Biochemist: A tryptophan sits in a loop of this fungal acylphosphatase, beside a helical surface rich in lysine. We are pairing it with a nanobody, numbered sequentially along its chain.

The target is: MTPTPSIVSTGFEVFGKVQGVWFRKYCVENGNKLRVVGWVRNTDRGTVEGIVQGEADQVEVFKQRLKTGSPKSRVDRCEYTSQATIAKLEYSNFEKR

The starting nanobody is: QVQLVESGGGLVQAGGSLRLSCAASGFTVRKHFNYWYRQAPGKEREWVAAIDSGGDETEYADSVKGRFTISRDNAKNTVYLQMNSLKPEDTAVYYCYVFLYRNYWGQGTQVTVSA

Predicted starting complex, target first:
Amino acid sequence: MTPTPSIVSTGFEVFGKVQGVWFRKYCVENGNKLRVVGWVRNTDRGTVEGIVQGEADQVEVFKQRLKTGSPKSRVDRCEYTSQATIAKLEYSNFEKR
Amino acid sequence: QVQLVESGGGLVQAGGSLRLSCAASGFTVRKHFNYWYRQAPGKEREWVAAIDSGGDETEYADSVKGRFTISRDNAKNTVYLQMNSLKPEDTAVYYCYVFLYRNYWGQGTQVTVSA
């Protein structure tokens, strides 16, 4: 097929020592560098969750950065949800919520 | 091309101080998290310090907190690590690191702290 880039949308939730360790700042920095869009927030469960949208290759790099985590974090696992190809981006940037 | 070049390492007595520099080219340090890591012989590379993209917040590994200070000079596009009250346990090759679209590491600078 033609090399048309796929635009994908992936929900995520990150488990471990991930709150209070710059994790959301880390995600915002990575998201803007990779030119992906979406959001990230802390949950009442002690996790970090969000959504990321962009070209498939860039979303995959973003997912790898979630697994690495910010310097003081310990990432035990990442869960991904609502993975889908989408027709257009639904956000204008990558923000902390 | 992105480059990170560390300097300022050397031999120092315990209790002494050194200031490491990481000169960056090919990108602007202010726009990114900047990190220092170190690797002692026979050990895995470990994180030492970080400064956020705004430059307002810093974080340190517990083993160096209160003794080391990360900073940067945006005009010189350079990141620093001021190391005070050095201990033999701080002996390592020190690396600066940044993530842009991929990982970039400097070549490292040796710090040796003698008893």

How do they meet?

Structural biologist: The nanobody's CDR2 lies against that tryptophan, Trp22, and Lys25. CDR1 meets the target's Glu29 and Lys33, CDR3 reaches Asn30 and Arg65, and the framework covers Pro71 and Lys72. All structures and outcomes here are predictions, with no measured affinity behind them.

Biochemist: The first trial is K31S+H32N in CDR1. What do the original residues touch?

Structural biologist: Lys31 grazes the target's Lys33, while His32 rests against it and hydrogen-bonds to it. The pair is predicted to stabilize the complex and becomes the working design. Ser31 makes a backbone hydrogen bond to Lys33, Asn32 keeps a hydrogen bond, and the nanobody's Phe99 gains contact with the target's Leu34. Removing a positive charge near Lys33 may help, but neither replacement can be credited alone.

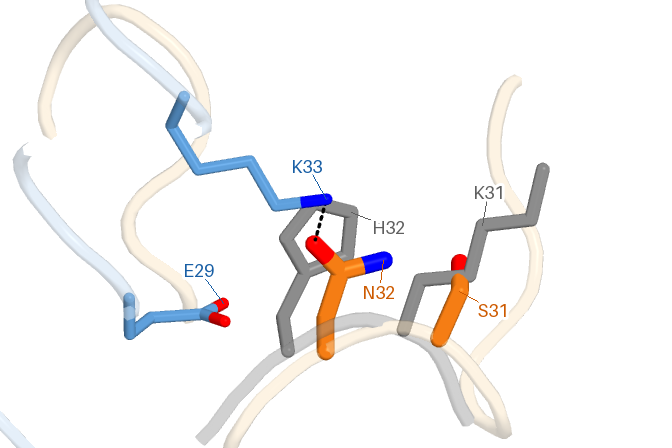
K31S+H32N near the target's Glu29 and Lys33, with old side chains gray, new ones orange and target residues blue. These views use one predicted model apiece and draw its polar contacts as dashes; only those that persist from model to model count as bonds in the text.

Biochemist: What about E59Q+Y97M?

Structural biologist: Glu59 in CDR2 lies against the target's Trp22 and forms a salt bridge with Lys72; Tyr97 in CDR3 hydrogen-bonds to Arg65. The change is predicted to be harmless, without gain, so it is not kept. Gln59 retains only the Trp22 contact, and Met97 has no stable partner. A backbone hydrogen bond from the nanobody's Tyr60 to Lys72 may offset the losses.

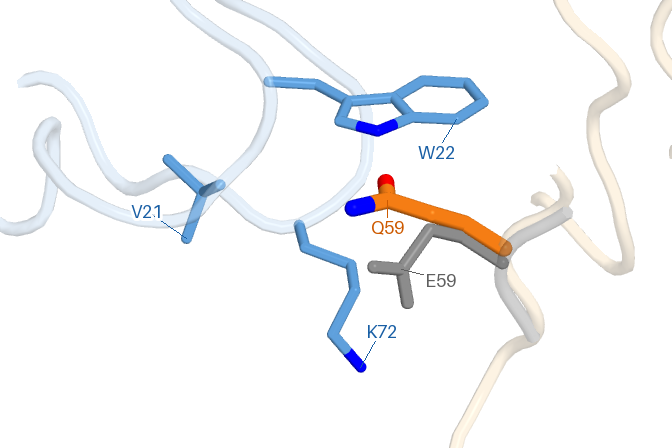
E59Q beside the target's Val21, Trp22 and Lys72.

Biochemist: And E57W, also in CDR2?

Structural biologist: Glu57 forms a salt bridge with the target's Lys25. Tryptophan is predicted to destabilize the complex severely and is dropped. No reliable binding arrangement emerges, so I can only infer that losing the charge, adding bulk, or both are responsible.

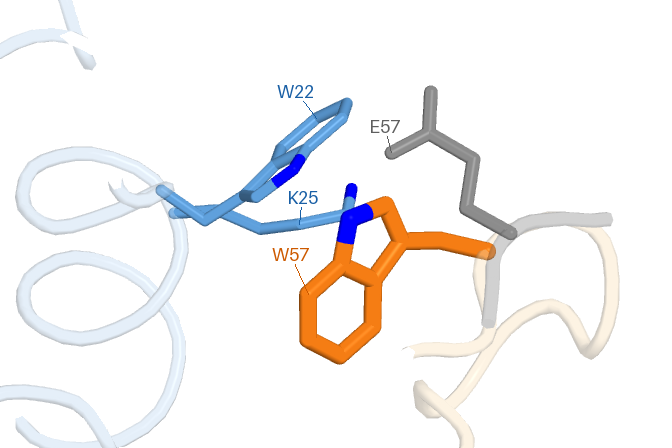
E57W with the target's Trp22 and Lys25.

Biochemist: How does F99L fare in CDR3?

Structural biologist: Phe99 rests against the target's Asn30, Leu34 and Arg65. Leucine is predicted to be very harmful, so phenylalanine stays. The nanobody's placement becomes uncertain; perhaps a branched chain cannot cover the surface that a flat ring does.

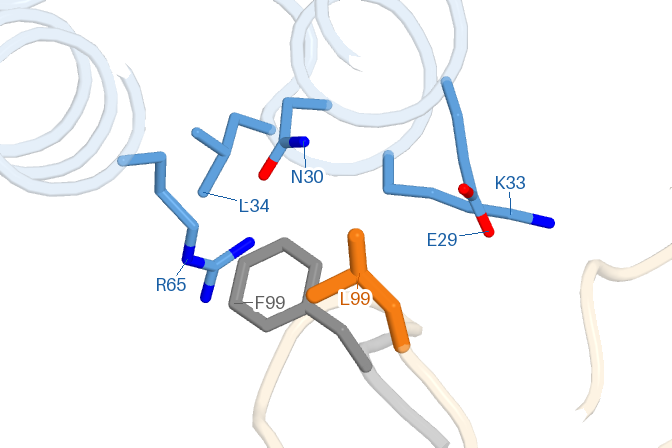
F99L among the target's Glu29, Asn30, Lys33, Leu34 and Arg65.

Biochemist: Back in CDR1, what does N32S do?

Structural biologist: Asn32 hydrogen-bonds to the target's Lys33. Serine is predicted to be helpful and joins the working design. It only brushes Glu29 and Lys33, but the nanobody's Leu100 now settles against Lys33. A smaller residue may leave room for that contact, which seems worth more than the hydrogen bond.

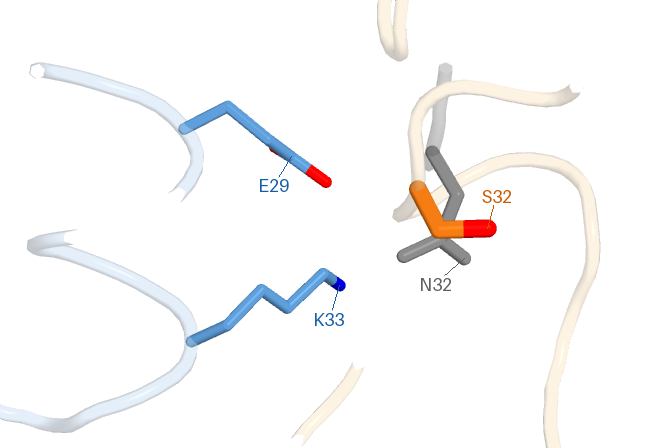
N32S near the target's Glu29 and Lys33.

Biochemist: Then L100W, in CDR3?

Structural biologist: Leu100 has just that contact with the target's Lys33. The replacement is predicted to destabilize the complex and is discarded. Tryptophan lies against the same lysine, so the contacts don't explain the loss.

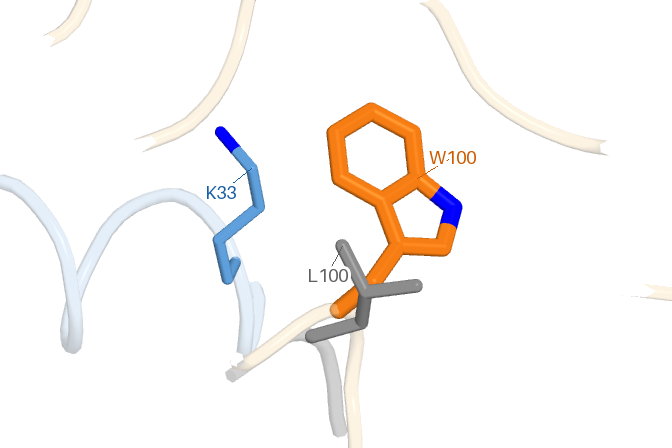
L100W beside the target's Lys33.

Biochemist: What happens with S53T in CDR2?

Structural biologist: Ser53 makes only glancing contact with the target's Glu29. Threonine is predicted to be neutral, and serine remains. Thr53 hydrogen-bonds to Glu29, and the nanobody's Glu57 to Trp22. Such bonds may do little more than replace bonds to water.

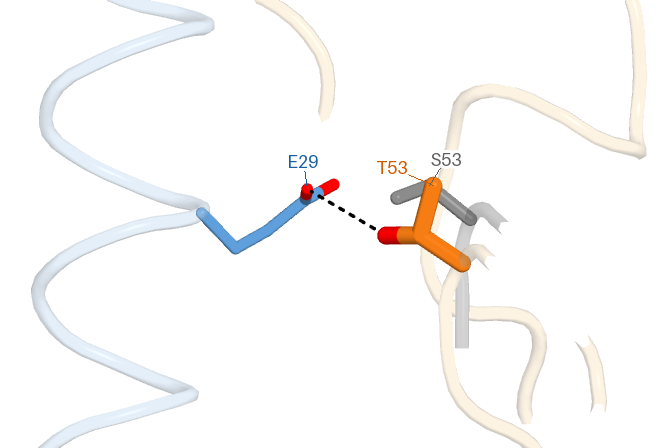
S53T next to the target's Glu29.

Biochemist: And E57F+F99D together?

Structural biologist: Glu57 pairs with the target's Lys25, while Phe99 contacts Asn30, Leu34, Val61 and Arg65. This combination is predicted to be very harmful and is set aside. There is no dependable model of the bound pair. It removes a salt bridge and puts a charge by a partly nonpolar patch, but I cannot divide the blame.

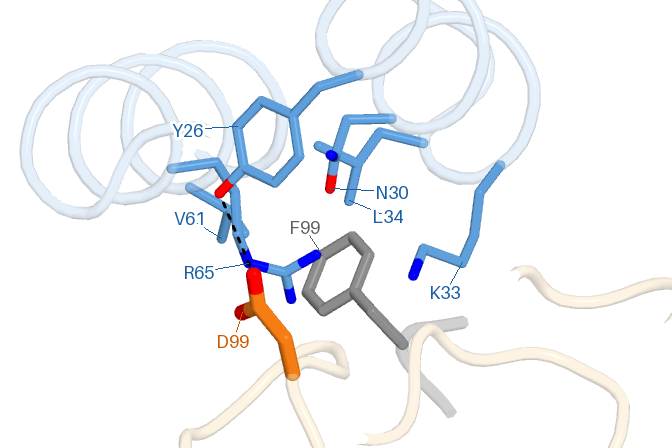
F99D among the target's Tyr26, Asn30, Lys33, Leu34, Val61 and Arg65.

Biochemist: What about T28I+S32N in CDR1?

Structural biologist: Thr28 has no lasting target contact, and Ser32 skims the target's Glu29 and Lys33. Together the replacements are predicted to destabilize the complex, so neither is kept. Ile28 finds no partner, while Asn32 regains its hydrogen bond to Lys33 and the nanobody's Leu100 loses contact there. This mirrors N32S, suggesting that asparagine is enough to explain the setback.

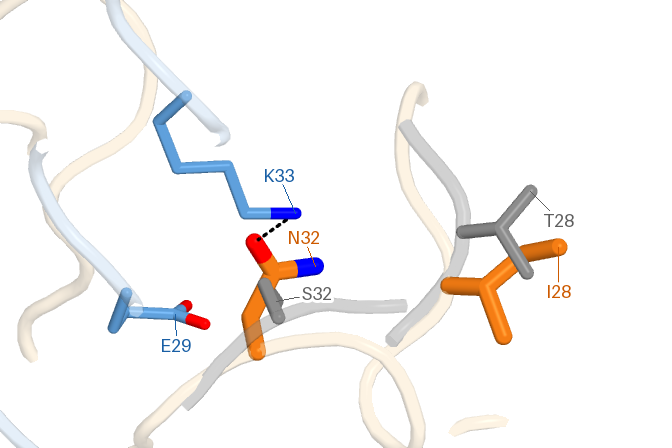
T28I+S32N with the target's Glu29 and Lys33.

Biochemist: How about F33I, in the same loop?

Structural biologist: Phe33 lies against the target's Trp22, Lys25 and Glu29, with a backbone hydrogen bond to Glu29. Isoleucine is predicted to stabilize the complex and enters the working design. It gives up Trp22 but keeps the rest. The nanobody's Asp52 now nestles against Lys25, although its Asp62 loses a salt bridge to Lys72. The smaller side chain may let CDR2 sit closer around Lys25.

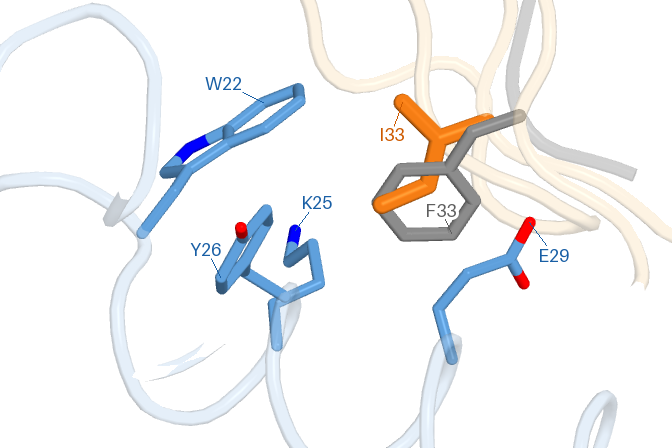
F33I beside the target's Trp22, Lys25, Tyr26 and Glu29.

Biochemist: What does Y101E do in CDR3?

Structural biologist: Tyr101 only grazes the target's Leu34 and Val61. The replacement is predicted to be harmless but no better, and is not adopted. Glutamate grazes the same residues, so this position is probably too peripheral to matter much.

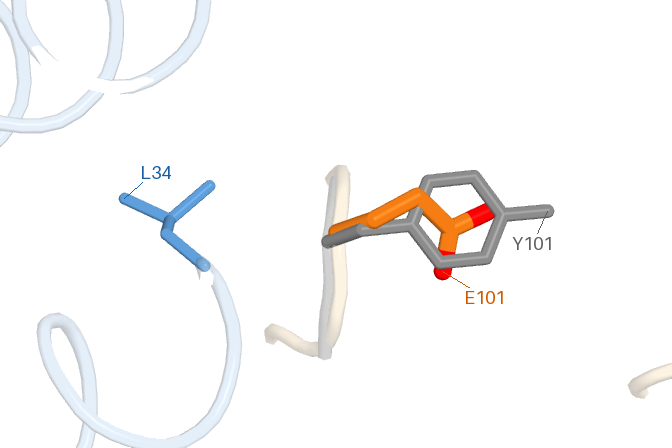
Y101E near the target's Leu34.

Biochemist: And G55D+R102T?

Structural biologist: Neither Gly55 in CDR2 nor Arg102 in CDR3 touches the target consistently. The predicted effect is neutral, leaving the working design unchanged. The new residues also find no partners, which likely explains the tolerance. The nanobody's Ile33 and Ala50 lose contact with Lys25 and Trp22, respectively, at no evident net cost.

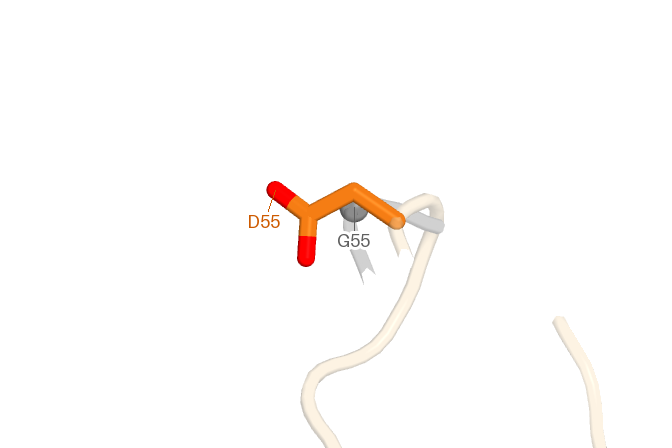
G55D, with no target residue close enough to be drawn.

Biochemist: What about E57M?

Structural biologist: Here Glu57 rests against the target's Trp22 as well as pairing with Lys25. Methionine is predicted to be harmful and is dropped. It keeps the Trp22 contact but cannot form the salt bridge, and the nanobody's Ala50 slips off Trp22. Since even a flexible neutral chain falls short, the charge probably matters.

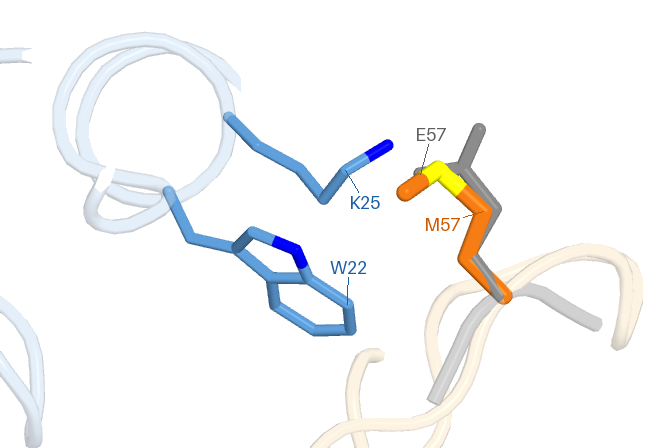
E57M with the target's Trp22 and Lys25.

Biochemist: How does F99A compare?

Structural biologist: Phe99 covers the target's Asn30, Leu34 and Arg65. Alanine is predicted to destabilize the complex and is not retained. It merely brushes Asn30, Lys33 and Arg65. The nanobody's Tyr97 loses its bond to Arg65, and Ile33 leaves Lys25. New contacts form from Glu57 to Trp22, Glu59 to Lys72 and the Leu100 backbone to Arg65, but apparently cannot make up for the ring.

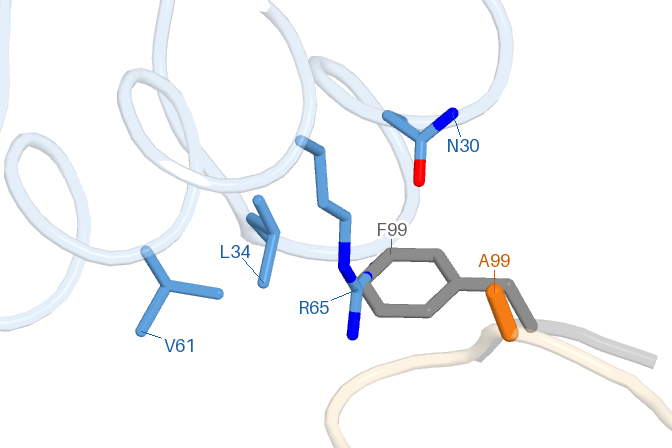
F99A among the target's Asn30, Leu34, Val61 and Arg65.

Biochemist: And F99Q?

Structural biologist: It replaces the same ring over the target's Asn30, Leu34 and Arg65. Glutamine is predicted to be very harmful and is discarded. It lies against Tyr26 and Arg65 and hydrogen-bonds to Tyr26, with the same shifts elsewhere as alanine. Leaving Asn30 and Leu34 uncovered probably costs more than the new bond returns.

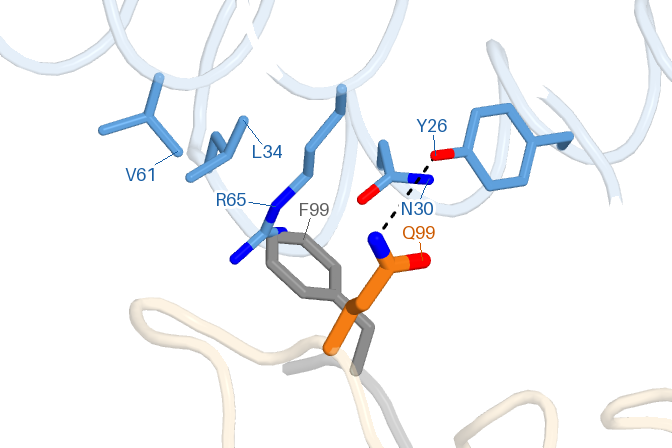
F99Q among the target's Tyr26, Asn30, Leu34, Val61 and Arg65.

Biochemist: What does F99L do now that the working design has Ser32 and Ile33?

Structural biologist: Phe99 still contacts the target's Asn30, Leu34 and Arg65. Again leucine is predicted to destabilize the complex severely, and phenylalanine stays. This time Leu99 settles against Tyr26 and Arg65. The nanobody's Tyr97 and Asn103 lose their hydrogen bonds to Arg65, replaced by backbone bonds from Leu100 and Tyr101. The ring seems to hold CDR3 in register, though why alanine costs less than leucine or glutamine is unclear.

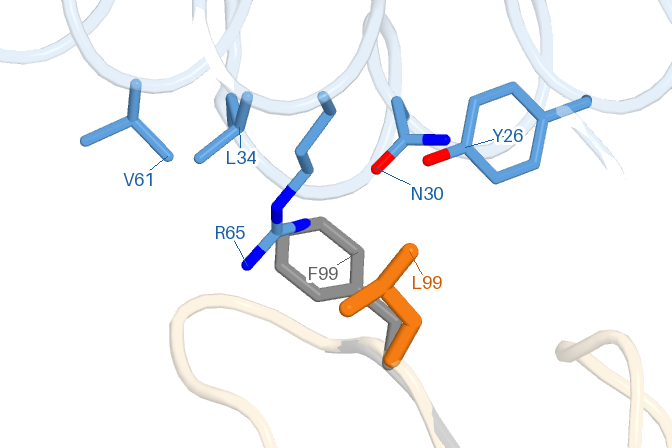
F99L among the target's Tyr26, Asn30, Leu34, Val61 and Arg65.

Biochemist: What about S32R?

Structural biologist: Ser32 lightly touches the target's Glu29 and Lys33. Arginine is predicted to be very harmful and is not kept. No trustworthy arrangement results. It could in principle pair with Glu29, but a long, positive side chain may crowd and repel Lys33.

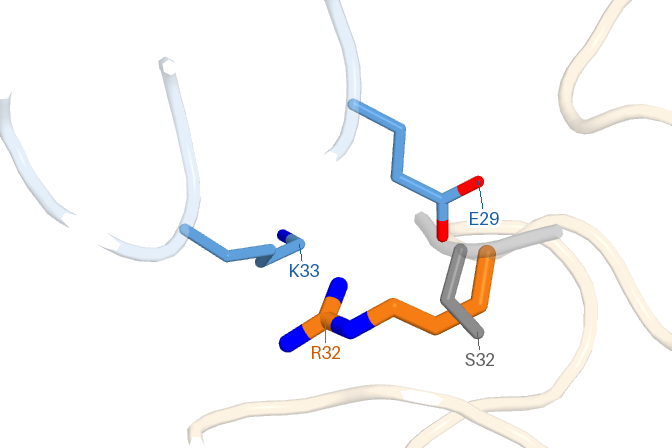
S32R near the target's Glu29 and Lys33.

Biochemist: Which design is best overall?

Structural biologist: The one carrying K31S+H32S+F33I, all in CDR1. It is predicted to form a far more stable complex than the start, with a confidently modelled interface.

Its sequence is: QVQLVESGGGLVQAGGSLRLSCAASGFTVRSSINYWYRQAPGKEREWVAAIDSGGDETEYADSVKGRFTISRDNAKNTVYLQMNSLKPEDTAVYYCYVFLYRNYWGQGTQVTVSA

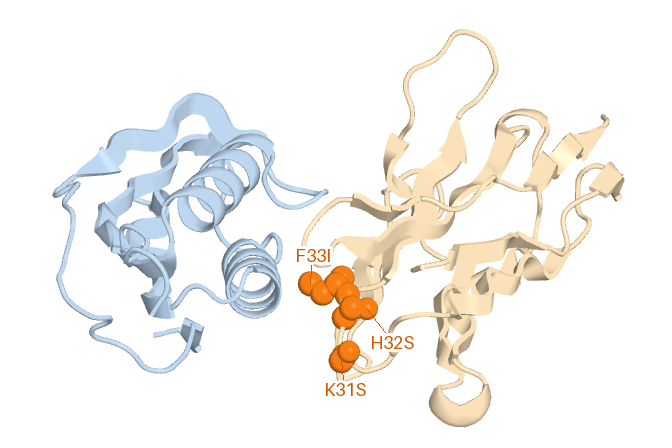
The final complex, with the target pale blue, the nanobody pale orange and side chains that differ from the start as orange spheres.

Biochemist: So what does this target want from a binder?

Structural biologist: The predictions favor phenylalanine at nanobody position 99, over the target's Asn30, Leu34 and Arg65, and glutamate at 57, which joins Asp52 in pairing with Lys25. In CDR1 they favor isoleucine at 33, against Lys25 and Glu29, and serine at 32, which seems to let Leu100 reach Lys33. Ser31 adds a backbone bond there but is never assessed alone. The nanobody's Tyr35 and Trp47 cover Pro71 and are untested, while positions 53, 55, 59, 97, 101 and 102 tolerate the replacements tried.

The predictions argue against giving up the ring at 99 or the charge at 57, and against larger residues at 32 or tryptophan at 100. Here they reward a good fit more consistently than an extra hydrogen bond.